This site on the Pseudomonas tellurite resistance protein TerB posed a problem of mixed chemistry. Its hydrophobic side chains lay among charged and polar groups, spread over several helices and their loops, so a binder had to cover the greasy parts without leaving buried polar atoms unpaired. Every structure and outcome below came from computation, not from measurement.

Target sequence: MGFLSNLGKNLAEQAKRFAPAALSPEKRFARGLITISALMTMADGSAEDSEVEKSSQIIAGHRSIQQHLTPADAHEMYGVIIGELQKAYTNSTSRLLEVNKRIAEIADSVKEPHWRRELIEFAGIMATSNSRGVAGDDERALQKKLSEALV

Starting 90-residue minibinder: MSYEELLKEAEKLLNDLIKKFKKGIKKNKRKAKRSKSEKDIKDDIHLINGYKAAIEIINKNFRIRKKSKSKEAIKAFIKLIRYYRKFFFD

In silico complex, binder last:
């Protein structure tokens, strides 16, 4: 049974609940961390269900996220974002547009300089924590875009 | 530092971090047994699974980087381990 196949119920309702406008500044920061994790998981355009499930479990245990979101909410939010990326990633152009949209959304919703620095640091670490152990071209490009948007 | 010194440091940091994850798993299992709220039990289980997943990922990552026999790969791993410690326990 795959994590993604069990997401389907109320995806639109969960998307509303987790939209930046519905969240406090602290939860927007946590959402930023979760979004960066999802983007890196799917940096090459796709991800296996097992990779998504493990990343979701890691997110639930992350201390900076736990301070602002319950583990269950973090898990659900990650799943919503992954599902939205999968829906948008139909070709390299749509992937580029969606990546740019998500990065702009993070920059728009997280204004505090110290949180922006933490997001940049997290992006750098996530770029190298894939199954290959090193950042590929897609992860490096994503890291660069995030750094430029959040500086 | 030599490759061997970096590898020894990485192994020490990895082992220390795994001990912290295992301690956290035990703590949250005890919390879940005492919890009267299904919501709280569910949160405790999510945390346990997160620590278990973290252990799996860092062990796999170490094996891959160790096979490379690259000083840069081991340095990157040390950075990853320190970041995981910060993220989960700092």
């Amino acid at each position: 049974m795959g994590f993604l196949s069990n997401l389907g119920k109320n995806l639109a309702e969960q998307a509303k609940r987790f939209a930046p406008a519905a969240l406090s500044p602290e939860k927007r920061f946590a959402r930023g961390l979760i979004t960066i994790s999802a983007l890196m998981t799917m940096a090459d355009g796709s991800a296996e269900d097992s990779e998504v499930e493990k990343s979701s479990q890691i997110i639930a245990g992350h201390r900076s996220i736990q301070q602002h979101l319950t583990p269950a909410d973090a898990h659900e939010m990650y799943g919503v974002i992954i599902g939205e990326l999968q829906k948008a990633y139909t070709n390299s152009t749509s992937r580029l547009l969606e990546v740019n949209k998500r990065i702009a959304e993070i920059a728009d919703s997280v204004k505090e300089p110290h949180w922006r620095r933490e997001l940049i640091e997290f992006a750098g670490i996530m770029a190298t924590s894939n199954s290959r152990g090193v950042a590929g071209d897609d992860e490096r490009a994503l890291q660069k875009k995030l750094s430029e948007a959040l500086v | 530092m030599s490759y061997e010194e970096l590898l020894k440091e990485a192994e020490k940091l990895l082992n220390d971090l795994i001990k912290k994850f295992k301690k956290g798993i035990k703590k949250n299992k005890r919390k879940a047994k005492r919890s009267k709220s299904e919501k709280d039990i569910k949160d405790d289980i999510h945390l346990i699974n997160g620590y278990k997943a973290a252990i799996e990922i860092i062990n796999k990552n170490f094996r891959i980087r160790k096979k490379s026999k690259s000083k840069e790969a081991i340095k990157a791993f040390i950075k990853l381990i320190r970041y995981y410690r910060k993220f989960f326990f700092d």

The binder met TerB through its second and third helices. Each variant was made from the current lead and compared with it. Target residues are marked as such, and all others belong to the binder.

## Variant 1: L47E/A54G

Both changes fell in helix 2, where L47 grazed target A60, G61 and Q66, and A54 grazed target I58. The pair was predicted to be deleterious, and the starting design stayed. No reliable binding arrangement emerged. A partly buried carboxylate or a helix-loosening glycine could have been responsible.

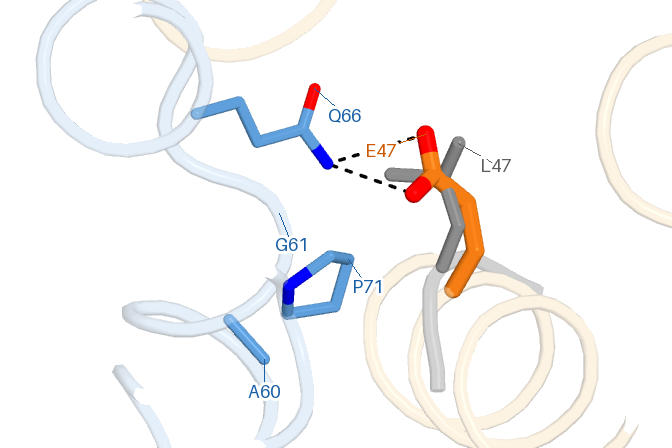
L47E near target A60, G61, Q66 and P71, with the old side chain gray, the new one orange and target residues blue. Each close-up shows one of several predicted models, with close polar atoms joined by dashes; only those that persist from model to model count as bonds in the text.

## Variant 2: N61V/K79F

N61 in helix 2 hydrogen-bonded to the backbone of target N130, while K79 in helix 3 had no lasting contact. The changes were predicted to be neutral and were dropped. V61 rested against target G133 and F79 against target I125, so added packing may have offset the lost hydrogen bonding.

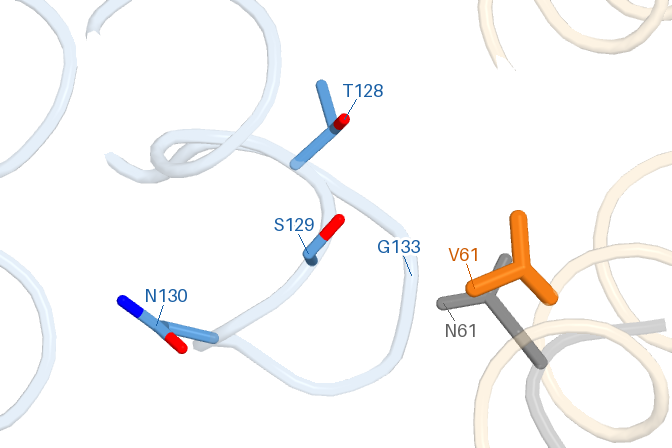
N61V beside target T128, S129, N130 and G133.

## Variant 3: L47T/Y51S

In helix 2, L47 lightly touched target A60, G61 and Q66, and Y51 just reached target G61. The result was a predicted loss, leaving the lead unchanged. T47 hydrogen-bonded to target Q66, and S51 made no stable contact. Both polar replacements of L47 had now accompanied losses, suggesting that its nonpolar bulk mattered, although neither was tested alone.

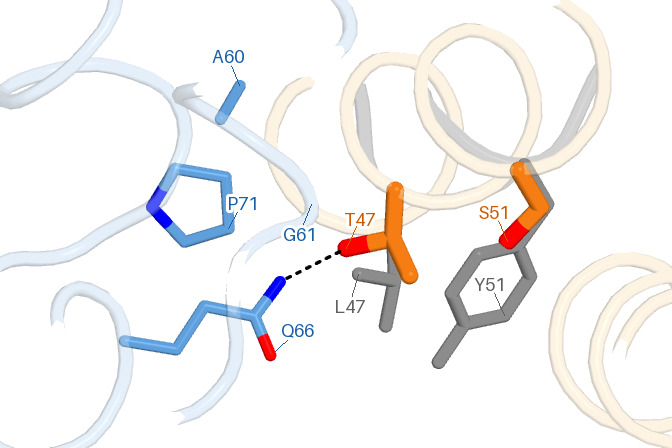
L47T/Y51S with target A60, G61, Q66 and P71.

## Variant 4: D43N/F87Q

D43 in helix 2 lay against target P71. F87 in helix 3 contacted target H62 and F122 and shared a backbone hydrogen bond with target R63. This variant was predicted to be beneficial and became the current lead.

N43 kept the proline contact and bonded to the backbone of target A72. Q87 traded the contact with target F122 for a hydrogen bond to target S64. Amides can donate hydrogen bonds, which the old side chains could not, so either change may have helped.

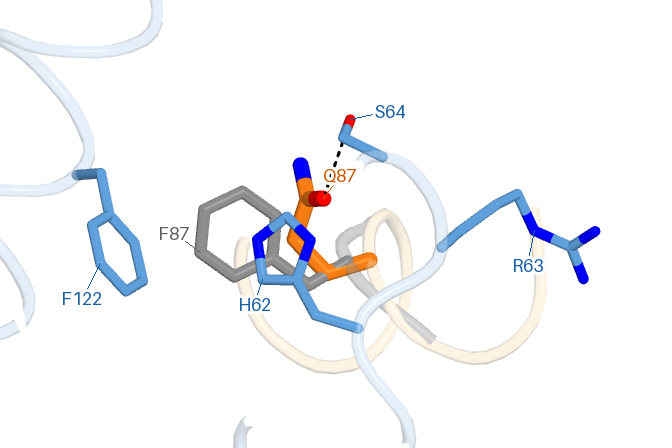
F87Q among target H62, R63, S64 and F122.

## Variant 5: A54S/A76Q/K86R

A54 brushed target I58. In helix 3, A76 had no regular partner, and K86 only just reached target R63 and E121. A predicted gain made this the current lead. R86 formed a salt bridge with target E121, while S54 and Q76 added no contacts. The bridge was the visible difference, but the gain could not be assigned to any one change.

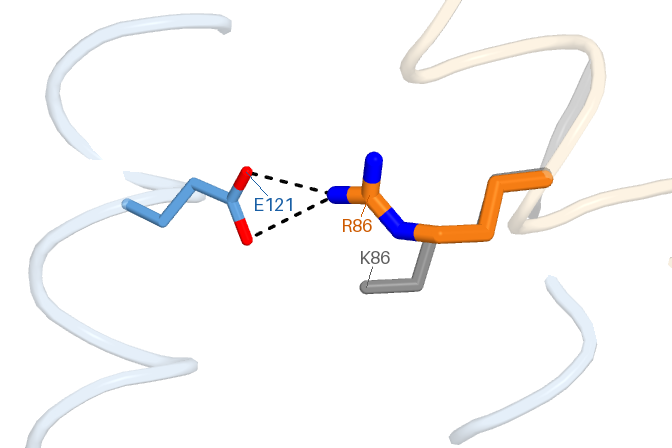
K86R and target E121.

## Variant 6: G50D/K79L/R86F

G50 in helix 2 sat close to target Q57 and I58, K79 grazed target I125, and R86 paired with target E121. The predicted loss was large, and the variant was discarded. It could not be placed on TerB with confidence. Aspartate may have pushed a charge against the target helix where glycine had fitted, though the other changes, including removal of the salt bridge, confounded that reading.

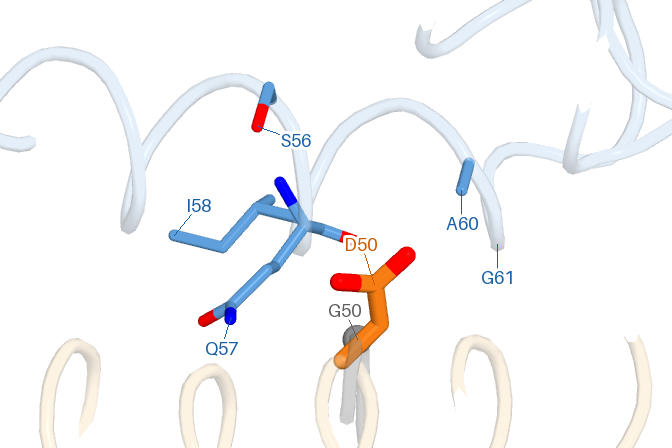
G50D laid onto the earlier design's pose, with target S56, Q57, I58, A60 and G61.

## Variant 7: I57F/F88Q

I57 in helix 2 leaned on target I58, and F88 in helix 3 covered target G61 and H62. Together the changes were predicted to be beneficial, and both were carried forward. F57 spanned target I58 and S129, while Q88 hydrogen-bonded to the backbone of target G61 and R63. The ring's longer reach, the amide's pairing with exposed backbone, or both could have explained the gain.

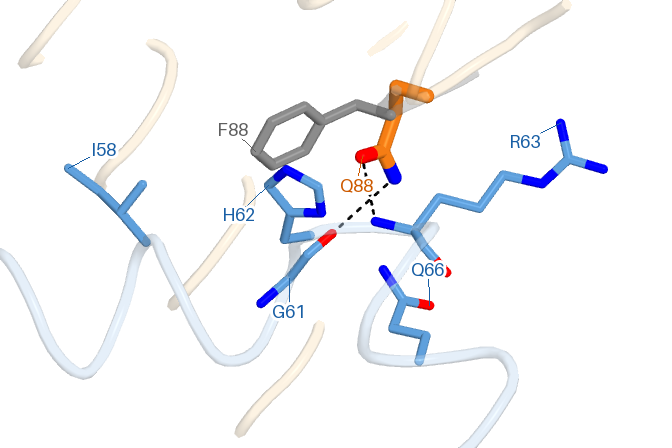
F88Q with target I58, G61, H62, R63 and Q66.

## Variant 8: N61Q/R86E

N61 now only skimmed target T128, S129 and N130, and R86 held its bridge to target E121. The prediction was neutral, so the lead stood. Q61 bonded to the backbone of target N130, while E86 merely grazed target R63. Tolerance of a charge reversal suggested that the bridge was worth little, or that the new bond compensated.

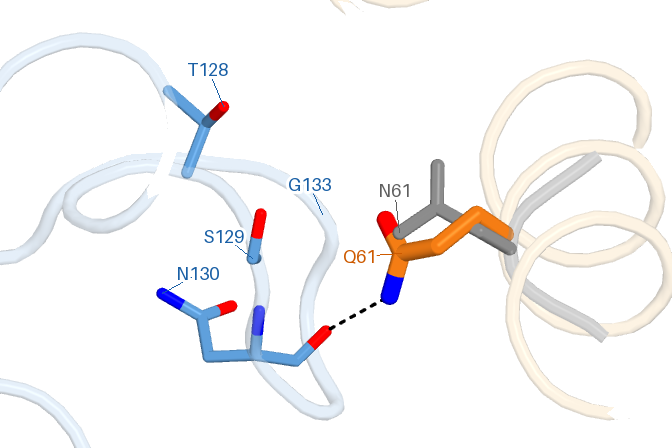
N61Q beside target T128, S129, N130 and G133.

## Variant 9: G50S/L80I

G50 made faint contact with target Q57 and I58, as did L80 in helix 3 with target I125 and S129. The pair gave a predicted gain and became the current lead.

S50 hydrogen-bonded to the backbone of target Q57, I58 and G61, whereas I80 remained a marginal contact. A small, uncharged hydroxyl plausibly suited this close approach between helices, though the serine was not tested separately.

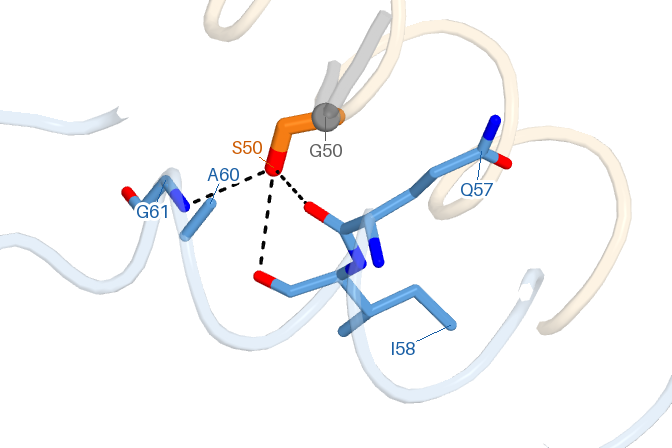
G50S against target Q57, I58, A60 and G61.

## Variant 10: I64K/F89V

I64 in helix 2 rested on target S131 and R132, and F89 in helix 3 brushed target R63. This combination was predicted to be strongly deleterious and was not kept. Neither new residue held a contact, and the binder shifted, taking K42 and N43 off the patch at target P71 and A72. Disturbing both positions at once may have unsettled the docking, but the contacts did not single out either change.

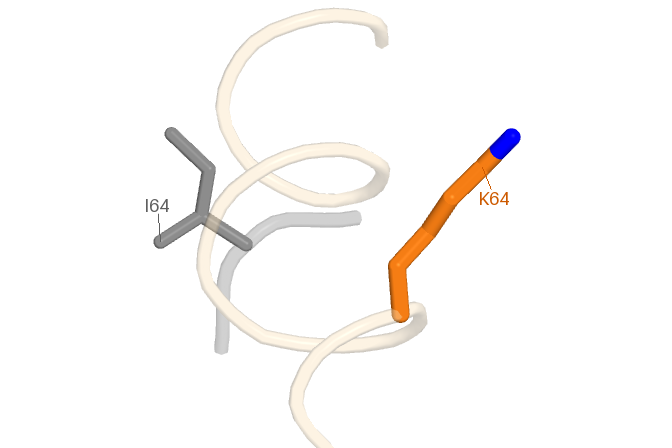
I64K with the old binder laid onto the new pose and no target residue near enough to draw.

## Variant 11: N15L/N61Q/F89V

N15 in helix 1 had no persistent contact, N61 skimmed target S129 and N130, and F89 grazed target R63. Neither gain nor loss was predicted, and the lead stayed. L15 remained unengaged, V89 still grazed its neighbor, and Q61 bonded to the backbone of target N130. Q88 lost its bond to target G61, possibly cancelling any benefit.

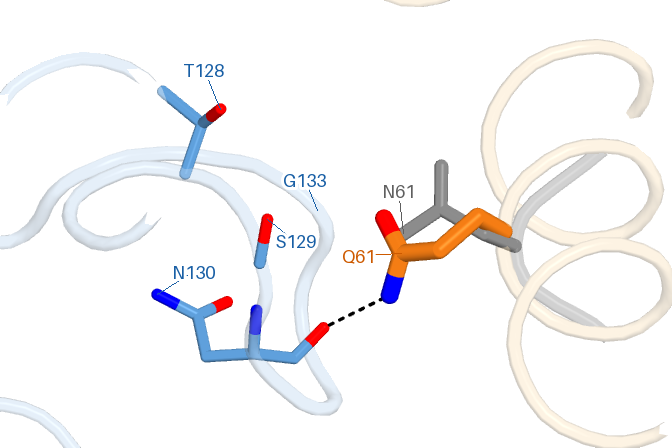
N61Q with target T128, S129, N130 and G133.

## Variant 12: D40N/N49L

In helix 2, D40 lacked a stable partner and N49 lightly touched target Q57. These changes were predicted to be neutral and were set aside. N40 gained no contact. L49 settled against target Q57 as A53 lost its contact there, which looked like an even exchange.

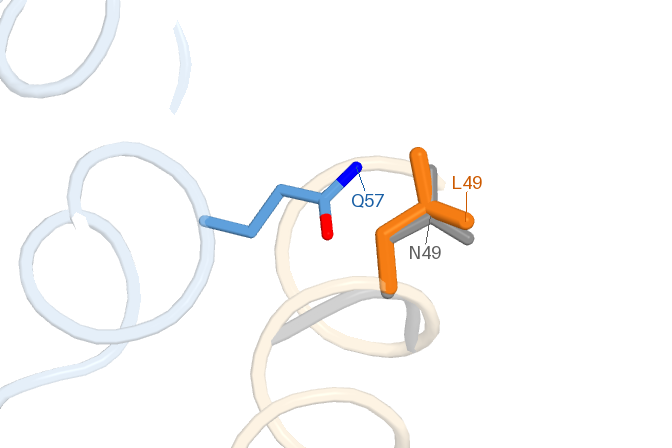
N49L next to target Q57.

## Variant 13: N61Q/F89V

N61 lay loosely against target S129 and N130, as did F89 against target R63. The predicted effect was neutral, and neither change was retained. Q61 again reached the backbone of target N130, and V89 lay against target R63. That recurring hydrogen bond appeared to add little, perhaps because it only replaced one to water. Valine at 89 was evidently tolerable in this setting.

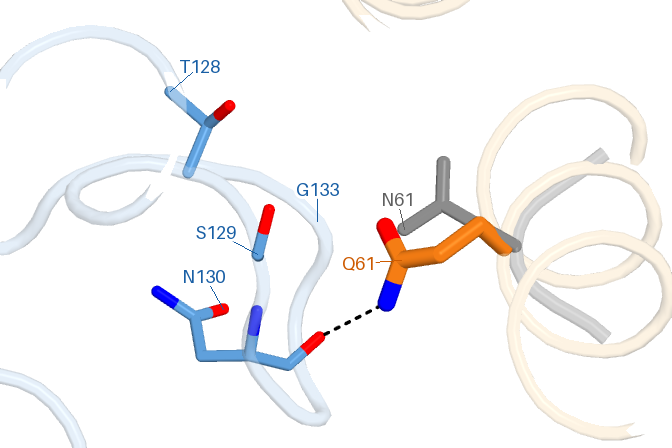
N61Q near target T128, S129, N130 and G133.

## Variant 14: K8A/N15L/Y51N

K8 and N15 in helix 1 held no target contacts, and Y51 brushed target G61 and Q66. The variant was predicted to be neutral, leaving the lead in place. None of the new residues engaged TerB consistently. The tyrosine therefore seemed dispensable, which pointed toward L47T as the likelier problem in variant 3.

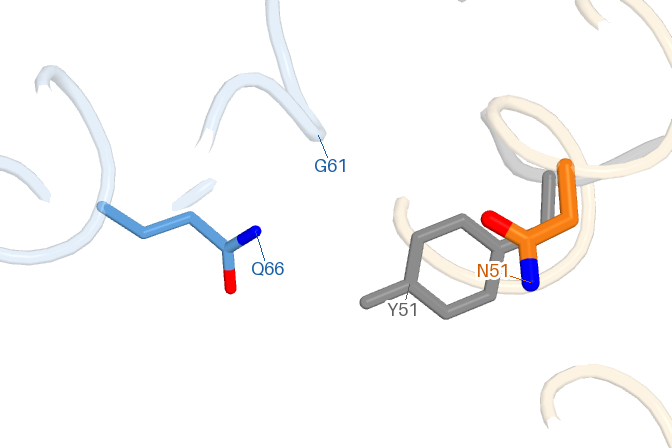
Y51N with target G61 and Q66.

## Variant 15: I80V/R86H

I80 grazed target I125, T128 and S129, while R86 bridged to target E121. With no predicted gain or loss, the lead was kept. V80 fitted against target I125 and S129, and H86 had no lasting contact. As in variant 8, the salt bridge looked optional, although better packing could have masked its loss.

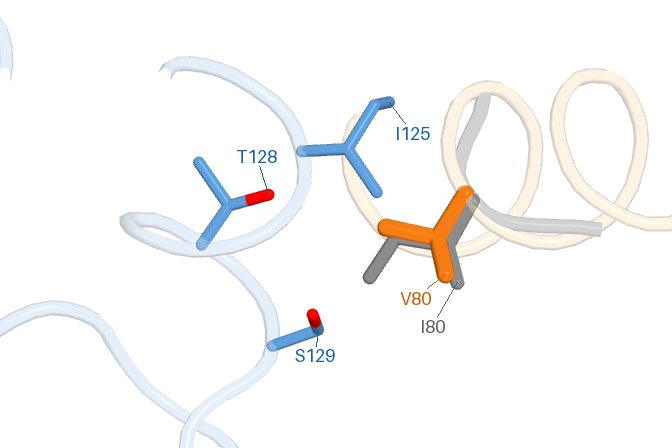
I80V beside target I125, T128 and S129.

## Variant 16: N43G/Q87H

N43 contacted target P71 and bonded to the backbone of target A72, and Q87 lay against target H62. Replacing them brought a predicted loss, so both amides stayed. G43 scarcely reached target P71, and K42 came off target A72. H87 kept its contact with target H62, but Q88 lost its bond to target G61. Damage in either region could have accounted for the result.

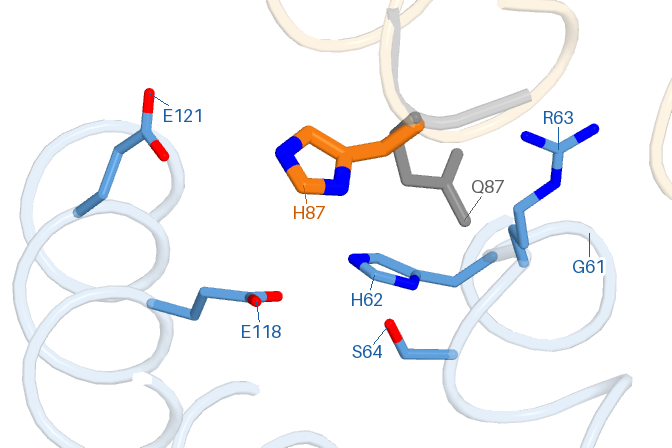
Q87H among target G61, H62, R63, S64, E118 and E121.

## Variant 17: N28Y/N49L/I64K

N28 in helix 1 had no regular contact, N49 grazed target Q57, and I64 rested on target S131 and R132. The set was predicted to be neutral and was not adopted. Y28 and L49 added no contacts, while K64 stayed against target S131, perhaps through its aliphatic stem. Lysine alone thus seemed insufficient to explain variant 10.

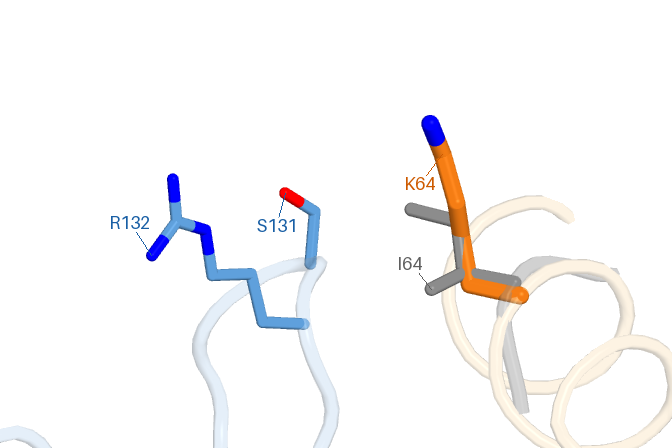
I64K with target S131 and R132.

## Variant 18: F57I/I80V

F57 spanned target I58 and S129, and I80 skimmed target I125, T128 and S129. The prediction came out neutral, and the lead stood. I57 contacted target I58 and S131, while V80 met target I125 and S129. An aromatic ring at 57 appeared unnecessary, hinting that F88Q had mattered more in variant 7, unless V80 compensated here.

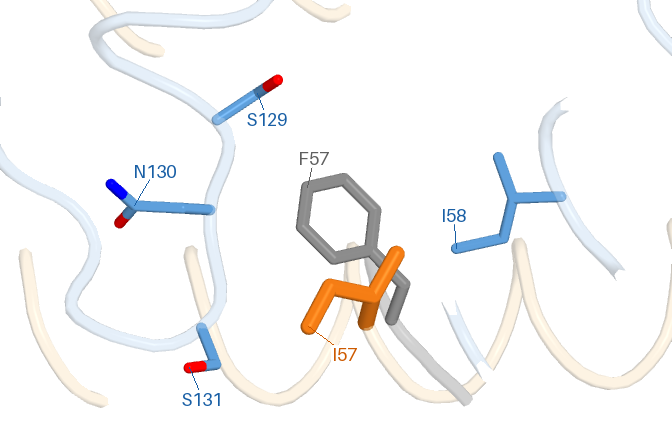
F57I near target I58, S129, N130 and S131.

## What the predictions favored

The best design was variant 9, which carried D43N/G50S/A54S/I57F/A76Q/L80I/K86R/F87Q/F88Q. It showed a large predicted gain over the start and a confidently modelled interface.

Final sequence: MSYEELLKEAEKLLNDLIKKFKKGIKKNKRKAKRSKSEKDIKNDIHLINSYKASIEFINKNFRIRKKSKSKEAIKQFIKIIRYYRRQQFD

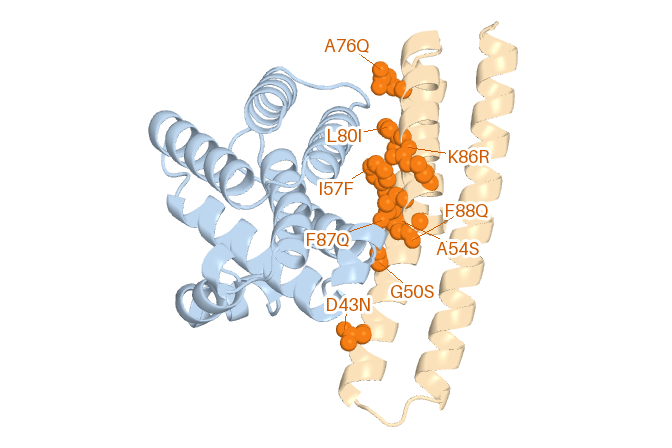
The final complex, with the target pale blue, the binder pale orange and side chains that differ from the start as orange spheres.

The predictions favored uncharged polar side chains facing the target's backbone. These were asparagine at 43 for target A72, serine at 50 for target Q57, I58 and G61, and glutamine at 88 for target G61. Glutamine at 87 also lay against target H62. Each arrived alongside another change, so the pattern was better supported than any single residue.

Around them, the favored packing came from H46 against target P71, A72 and H75, a leucine at 47 against target Q66 and P71, and phenylalanine or isoleucine at 57 against target I58. Y83 covered target E121, F122 and I125 and bonded to target H62. E56 paired with target K54, and R65 bonded to the backbone of target T128 and G133. Positions 46, 56, 65 and 83 were never varied, so their roles rested on modelled contacts alone.

The predictions argued against variants with a polar residue at 47, aspartate at 50, glycine at 43 or 54, or I64K together with F89V. They were largely indifferent to the changes tried in helix 1 and at 49 and 61, and the salt bridge from 86 appeared replaceable.